# Designing a Minibinder for an SMc04008-like Domain

A phenylalanine on a helix near the target's C-terminus is the most distinctive residue of this site, with side chains from two binder helices gathered around its ring. The target is an SMc04008-like domain-containing protein, and the binder is a helical protein of 83 residues.

Target: MDDQTRLELEAAAFRTLRAHLMEKRADVQNIDMMNLAGFCRNCLSRWVQEAANARGIEMSKEDAREMFYGMPYDDWKAQNQTEASADQQAAFTKSFAENVGPKD

Starting binder: SRALRREAREKFAEFAELFLKNYKAISPSPELKAKFEEFKAALIALLKSRGTEEDKRIVKALEKADANDTEEFLFYYWEAMAQ

Here is the predicted structure of the unmutated complex.
Amino acid sequence: MDDQTRLELEAAAFRTLRAHLMEKRADVQNIDMMNLAGFCRNCLSRWVQEAANARGIEMSKEDAREMFYGMPYDDWKAQNQTEASADQQAAFTKSFAENVGPKD
Amino acid sequence: SRALRREAREKFAEFAELFLKNYKAISPSPELKAKFEEFKAALIALLKSRGTEEDKRIVKALEKADANDTEEFLFYYWEAMAQ
């Protein structure tokens, strides 16, 4: 497989991933993704921004988020983000407080 | 130093409590913004004290972050504190 074909395959997979997260599973919260896998939609948009900047393409944080979300991020939160449940809060504490926990 | 590590953990705990209670909020409140900046400053101070090349890379990323970047920030926080 040549480099150009590999690039096109990776881009196609990313478009499917984005569409799945934004169109089919908008109910999945960013905090759920963070608790499960350590990244979320905001991380993905940042990784696009970082790749653009590394290639000399100017892309702001807000531009990358708007491109990934298809709308301003605050608008997406208003439509899709829900209150954190007790279970989500407990998973967060385990993932980000207890697992890097108090080591004196 | 150990003091800087304790400070970073303490500021994280204060920030995290407020962040979770207000997760649905469209925009960060002034209080959440202030707690984020305290947490960010404490984490940056720790990383600058350690001074590894990876720590320096993380500091550059964190300096551009604000309270709307919490999830990206958590990505780096875990890496920084696991060391």

All structures and changes in binding described here are computed, not measured.

The phenylalanine is target F92. Binder helices 1 and 4 cover it and neighboring F96. The loop after helix 1 lies along target K77 to A84, while acidic residues in and just before helix 4 face target R46, K61 and R65. Each variant is compared with its parent, the best design up to that point.

## The hydrophobic patch

The first variant, L74M/Y76N, alters helix 4, where L74 packs against target M34, F92 and F96 and Y76 donates a hydrogen bond to target E50. The predicted result is a loss of affinity. No reliable complex emerges. Methionine is more flexible than leucine, and asparagine may be too short to reach E50, so either swap could be responsible.

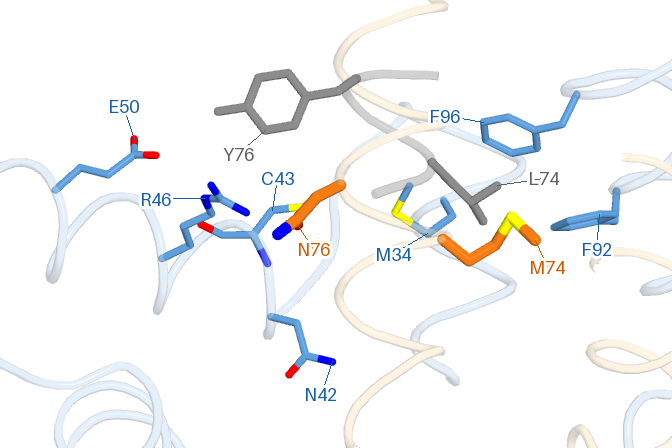
L74M/Y76N is laid onto the parent's pose near target M34, E50, F92 and F96, with old side chains gray, new ones orange and target residues blue. The close-ups each come from a single predicted structure, whose polar contacts are dashed; the text counts only contacts that most of the models share.

L20M replaces a helix 1 leucine that rests on target Q89 and F92. This variant is predicted to bind about as well as the parent, which is retained. Methionine keeps both contacts and reaches target I31 and Q88, while binder Y76 gains a hydrogen bond to target R46. The position seems to accept another nonpolar chain without rewarding its extra reach.

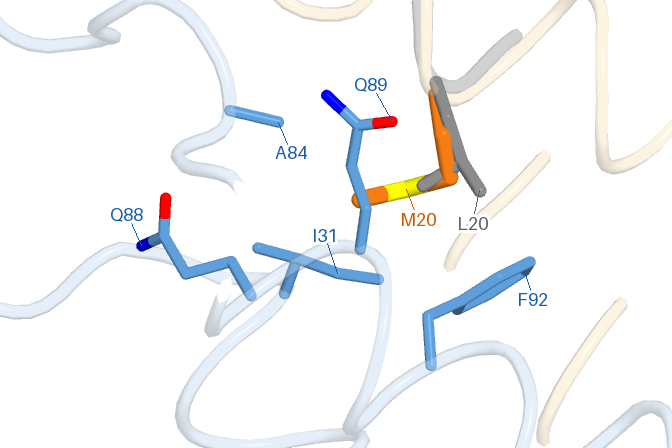
L20M is shown with target I31, Q88, Q89 and F92.

L20Q/A61M changes the same leucine along with a helix 3 alanine that grazes target R46. The pair appears detrimental to predicted binding. The binder's placement becomes uncertain. Glutamine resembles methionine in length, so its polar amide beside F92 is a plausible cause, although A61M may contribute.

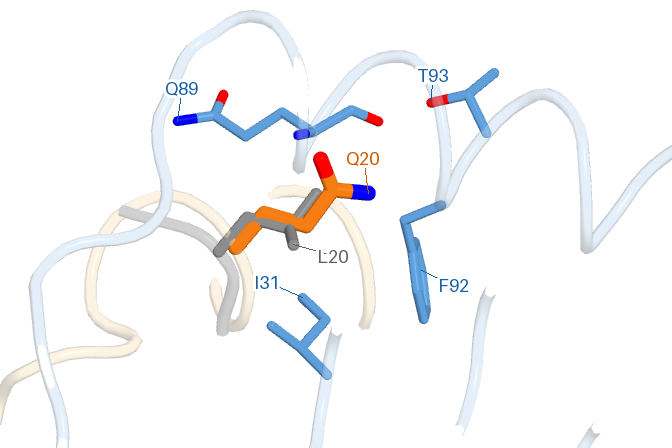
L20Q is shown with target I31, Q89 and F92.

## The basic patch

D69R changes an aspartate in the loop before helix 4, where it forms salt bridges with target K61 and R65. The computed verdict is strongly detrimental. There is no well-defined pose to inspect, but the chemistry suggests a reason: arginine removes both ion pairs and brings positive charge to an already positive surface.

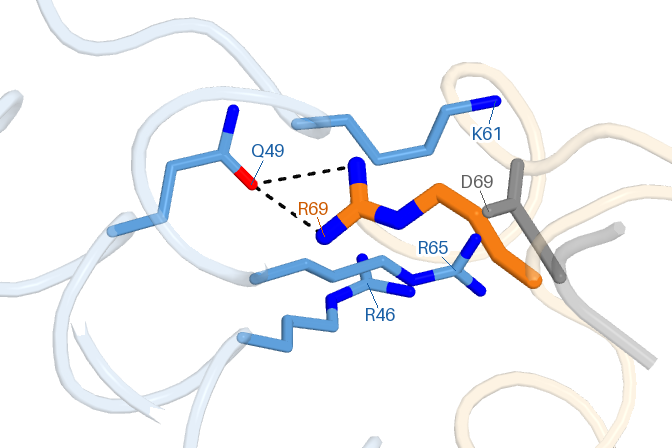
D69R is shown with target R46, K61 and R65.

D66G/E71R replaces two other acids. Loop residue D66 pairs with target K61, while E71 on helix 4 packs against target M34 and C40 and hydrogen-bonds to N42. The combination is a large predicted loss, with no dependable pose. Lost charge complementarity is a likely cause, though glycine may also loosen the loop.

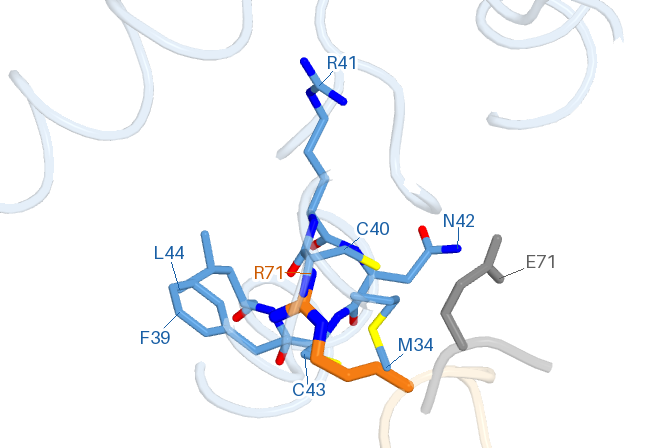
E71R is laid onto the parent's pose near target M34, C40 and N42.

## The loop after helix 1 and the charged contacts

I26P replaces a loop isoleucine that packs on target D74 and A78 and makes a backbone hydrogen bond to K77. Predicted affinity stays at parity, and the parent stands. Proline only brushes D74 and K77, while binder Y77 gains a hydrogen bond to the backbone of target F96. Either the isoleucine contacts matter little or the new bond offsets them.

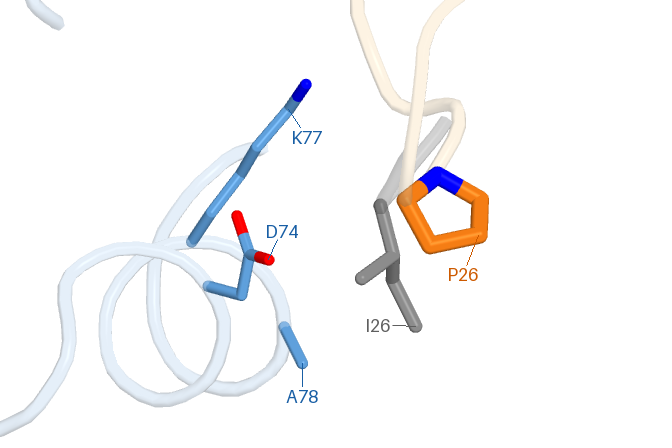
I26P is shown with target D74, K77 and A78.

F19I/E72Q spans two helices. Binder F19 lies against target F92, and E72 packs on target N42 and R46 while forming a salt bridge with R65. This variant is predicted to bind worse, and it settles into no clear pose. It gives up both an aromatic ring and a negative charge, whose costs cannot be separated here.

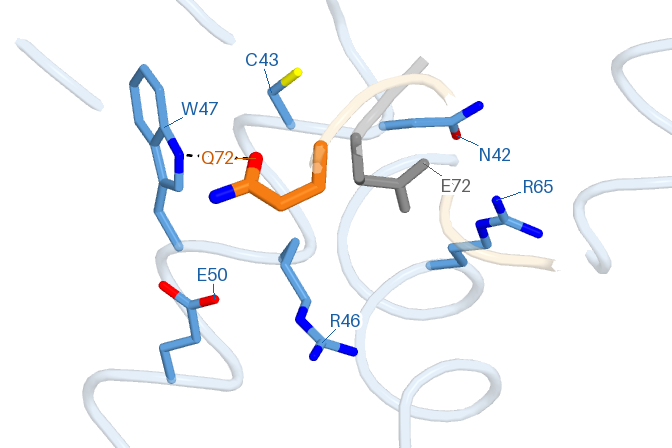
E72Q is shown with target N42, R46 and R65.

Y23D/K24Q alters adjacent loop residues. Y23 packs against target I31, Q81 and A84, hydrogen-bonds to the I31 backbone and uses its own backbone to bond with Q81. K24 lies on target T82 and E83. The swaps appear highly detrimental in the prediction, and the complex is poorly defined. Aspartate has neither tyrosine's reach nor its packing surface, making Y23D the likelier cause.

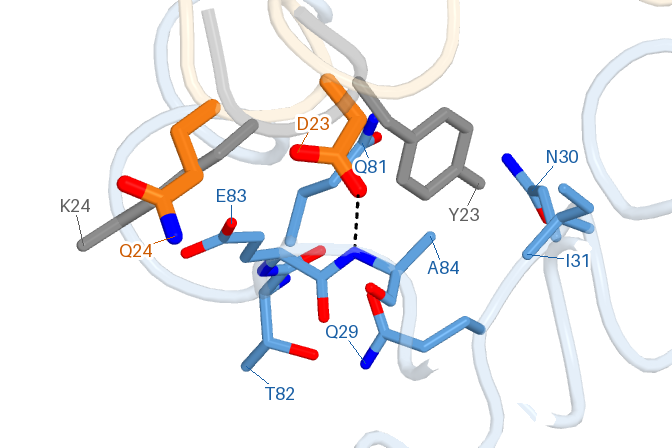
Y23D/K24Q is shown with target I31, Q81, T82, E83 and A84.

D69W returns to the aspartate that bridges target K61 and R65. The computed verdict is detrimental. Again the binder cannot be placed reliably. A bulky neutral residue costs less here than arginine does, consistent with one penalty for losing the salt bridges and another for reversing the charge.

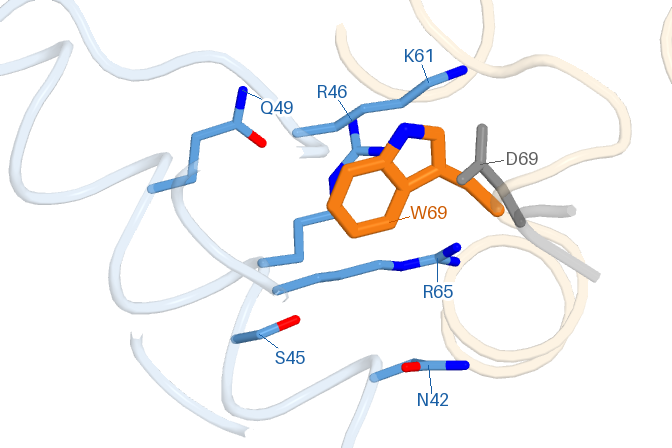
D69W is shown with target R46, K61 and R65.

## Helix 1 and its adjoining loop

F19Y/A25D changes the phenylalanine against target F92 and a loop alanine that lightly touches target K77. The pair is a predicted gain for binding and becomes the parent. Y19 keeps the ring contact, and D25 makes a backbone hydrogen bond to K77. Elsewhere, binder R5 engages target G101 and K103, and binder W78 meets target N99. An acid near K77 may be electrostatically favorable, but neither swap can claim the gain alone.

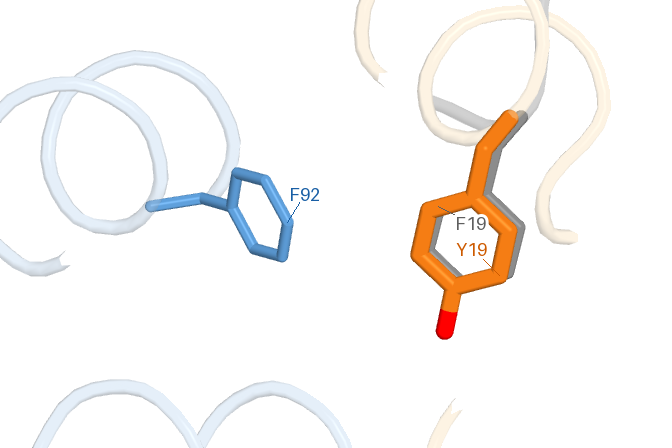
F19Y is shown with target F92.

L20G/Q83N removes the leucine side chain from target Q89 and F92 and shortens the binder's last residue, which skims target K103. Predicted affinity falls sharply. G20 loses F92 and scarcely reaches target A84 and Q89, while N83 makes no lasting contact. Binder R5 shifts to a salt bridge with target D104. Glycine probably leaves a packing gap and weakens the helix, reinforcing the case for a sizable nonpolar residue at position 20.

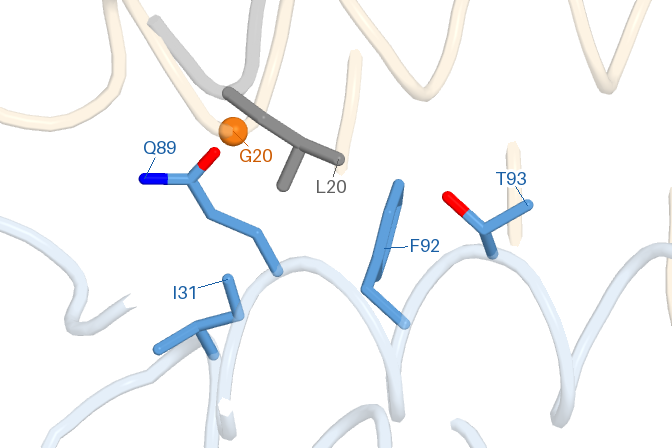
L20G is shown with target I31, Q89 and F92.

A16F/Y77I enlarges a helix 1 alanine at the edge of target F92 and replaces a helix 4 tyrosine that packs on target F96 and V100. The variant is predicted to bind much worse, and no convincing pose is found. Phenylalanine may crowd the space beside F92, while isoleucine removes an aromatic contact and is branched close to the helix backbone.

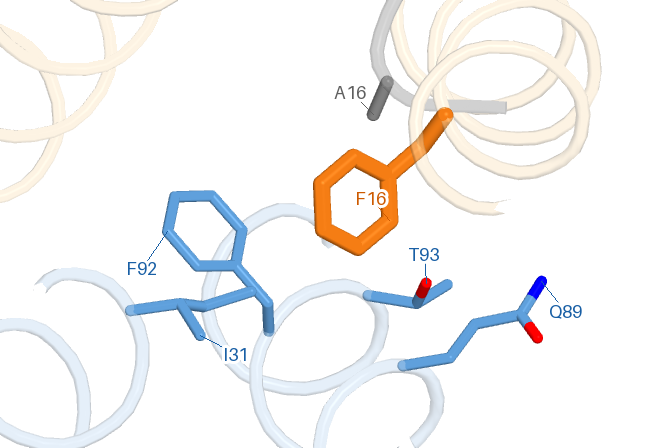
A16F is shown with target I31, Q89, F92 and T93.

K24A/A45E trims the lysine lying on target T82 and E83 and changes a helix 2 alanine that has no persistent target contact. The pair appears beneficial to predicted binding and is carried forward. A24 still touches both residues, so the long lysine chain seems dispensable, and E45 stays off the interface. Binder R9 gains a hydrogen bond to the backbone of target P102 and binder F12 packs on target A97, while R5 loses its G101 and K103 contacts. These shifts do not clearly explain the gain.

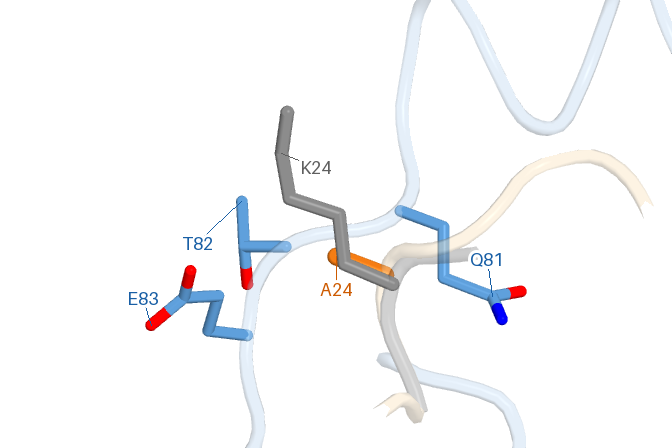
K24A is shown with target Q81, T82 and E83.

## Helix 4 and the surrounding loops

F12M/E71W replaces the helix 1 ring that covers target F92, F96 and A97, together with the glutamate that meets target M34, C40 and N42. The computed verdict is strongly detrimental. M12 loses A97. W71 spreads onto target N30, I31 and F92 but gives up the hydrogen bond to N42, and binder Y23 loses its bond to the I31 backbone. Tryptophan may be disturbing its neighbors, though F12M could share the cost. Touching more of the target does not ensure a better fit.

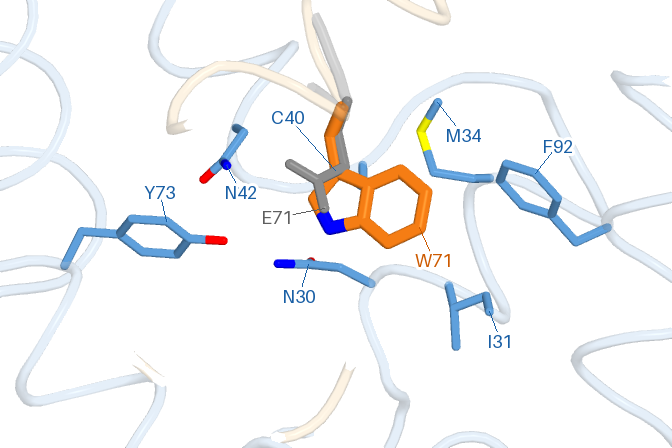
E71W is shown with target N30, I31, M34, C40, N42 and F92.

D25S/E72Q neutralizes two acids: D25, which in this parent only grazes target K77, and E72, the partner of target R65. The variant is a large predicted loss. Q72 gives up the salt bridge and hydrogen-bonds to target E50 instead. S25 makes a backbone hydrogen bond to K77, but binder I26 loses its hold on that lysine, and binder R9 loses its bond to target V100. Both variants containing E72Q fare worse, which suggests that the charge matters, although the swap is never tested alone.

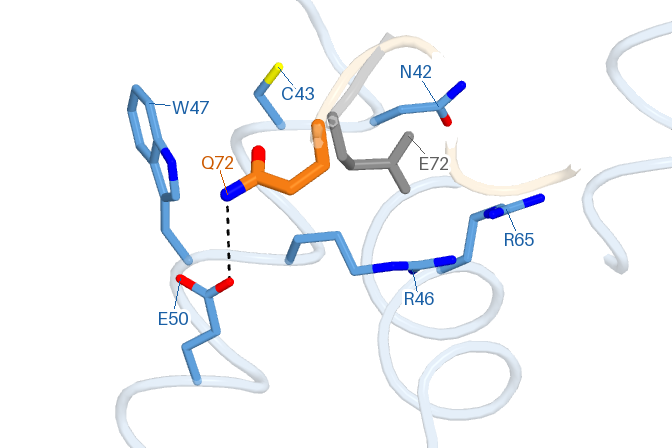
E72Q is shown with target N42, C43, R46, E50 and R65.

Y23R/Y77V replaces the loop tyrosine set among target I31, Q81 and A84 and the helix 4 tyrosine resting on target F96. Predicted affinity drops steeply, and the binding mode is unresolved. Arginine has length but, like aspartate, may be a poor substitute for an uncharged ring at position 23. Valine repeats the aromatic-to-branched change at position 77, so the blame could lie with either.

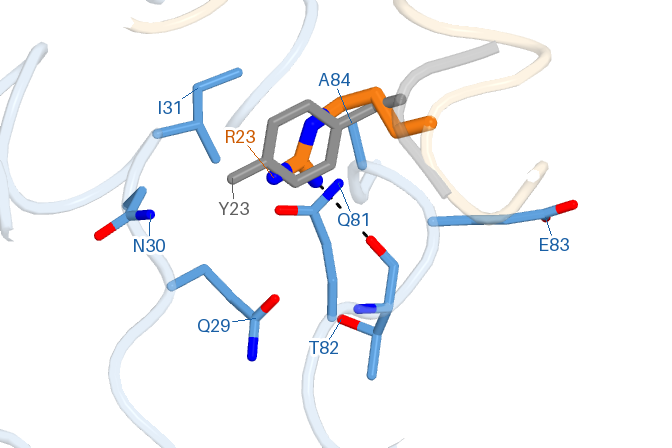
Y23R is shown with target I31, Q81 and A84.

A65L enlarges an alanine in the loop before helix 4 that makes no regular contact with the target. This variant is predicted to bind better and becomes the parent. L65 only brushes target R46, and binder A61 loses a backbone hydrogen bond to that arginine. The gain belongs to this single swap, yet the contacts do not account for it. Leucine might steady the loop carrying D66 and D69.

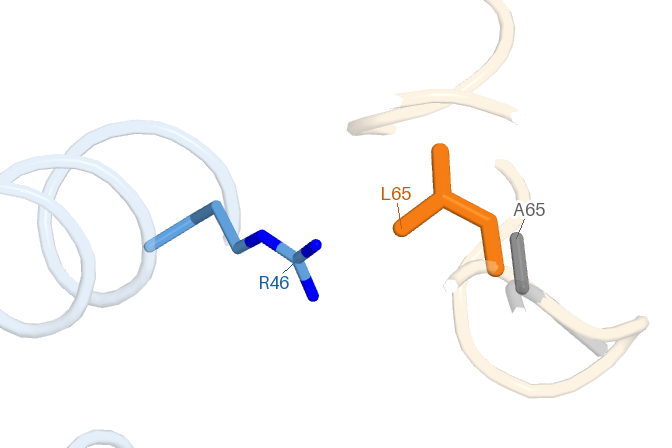
A65L is shown with target R46.

## What the target wants from a binder

The best design carries F19Y/K24A/A25D/A45E/A65L. It is predicted to bind far better than the starting design, with a confidently modelled interface.

Final binder: SRALRREAREKFAEFAELYLKNYADISPSPELKAKFEEFKAALIELLKSRGTEEDKRIVKALEKLDANDTEEFLFYYWEAMAQ

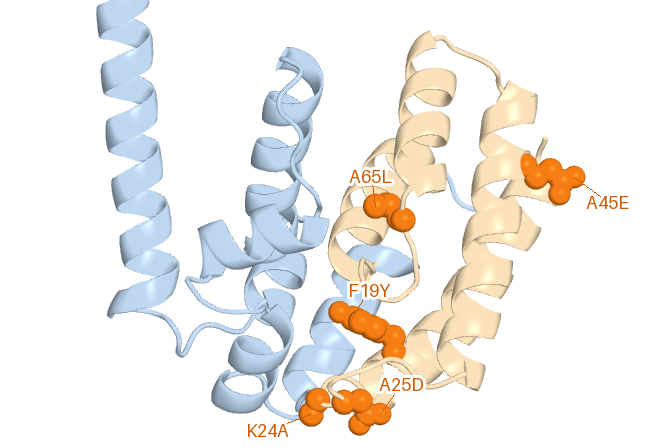
The final complex is shown with the target pale blue, the binder pale orange and side chains that differ from the start as orange spheres.

The predictions favor nonpolar cover over target F92 and F96, supplied by binder F12, an aromatic ring at 19, leucine or methionine at 20, and L74 and W78. They favor tyrosine at binder position 23, where one residue combines packing with a hydrogen bond to the target I31 backbone. They also favor acids at the basic patch, most clearly binder D69 between target K61 and R65, with evidence from paired swaps for D66, E72 and nearby E71. Binder F75 on target W47 and R9 along the target's C-terminal tail are further contacts of the final model, though neither is varied.

The changes to avoid, as predicted, are loss or reversal of those negative charges, glycine or a polar residue at binder position 20, charged replacements for Y23, large rings at 16 or 71, and branched residues in place of Y77. Apart from those at D69, these warnings rest on double swaps. The modelled gains come from preserving the central chemistry while adjusting residues around it, such as binder positions 24, 25 and 65.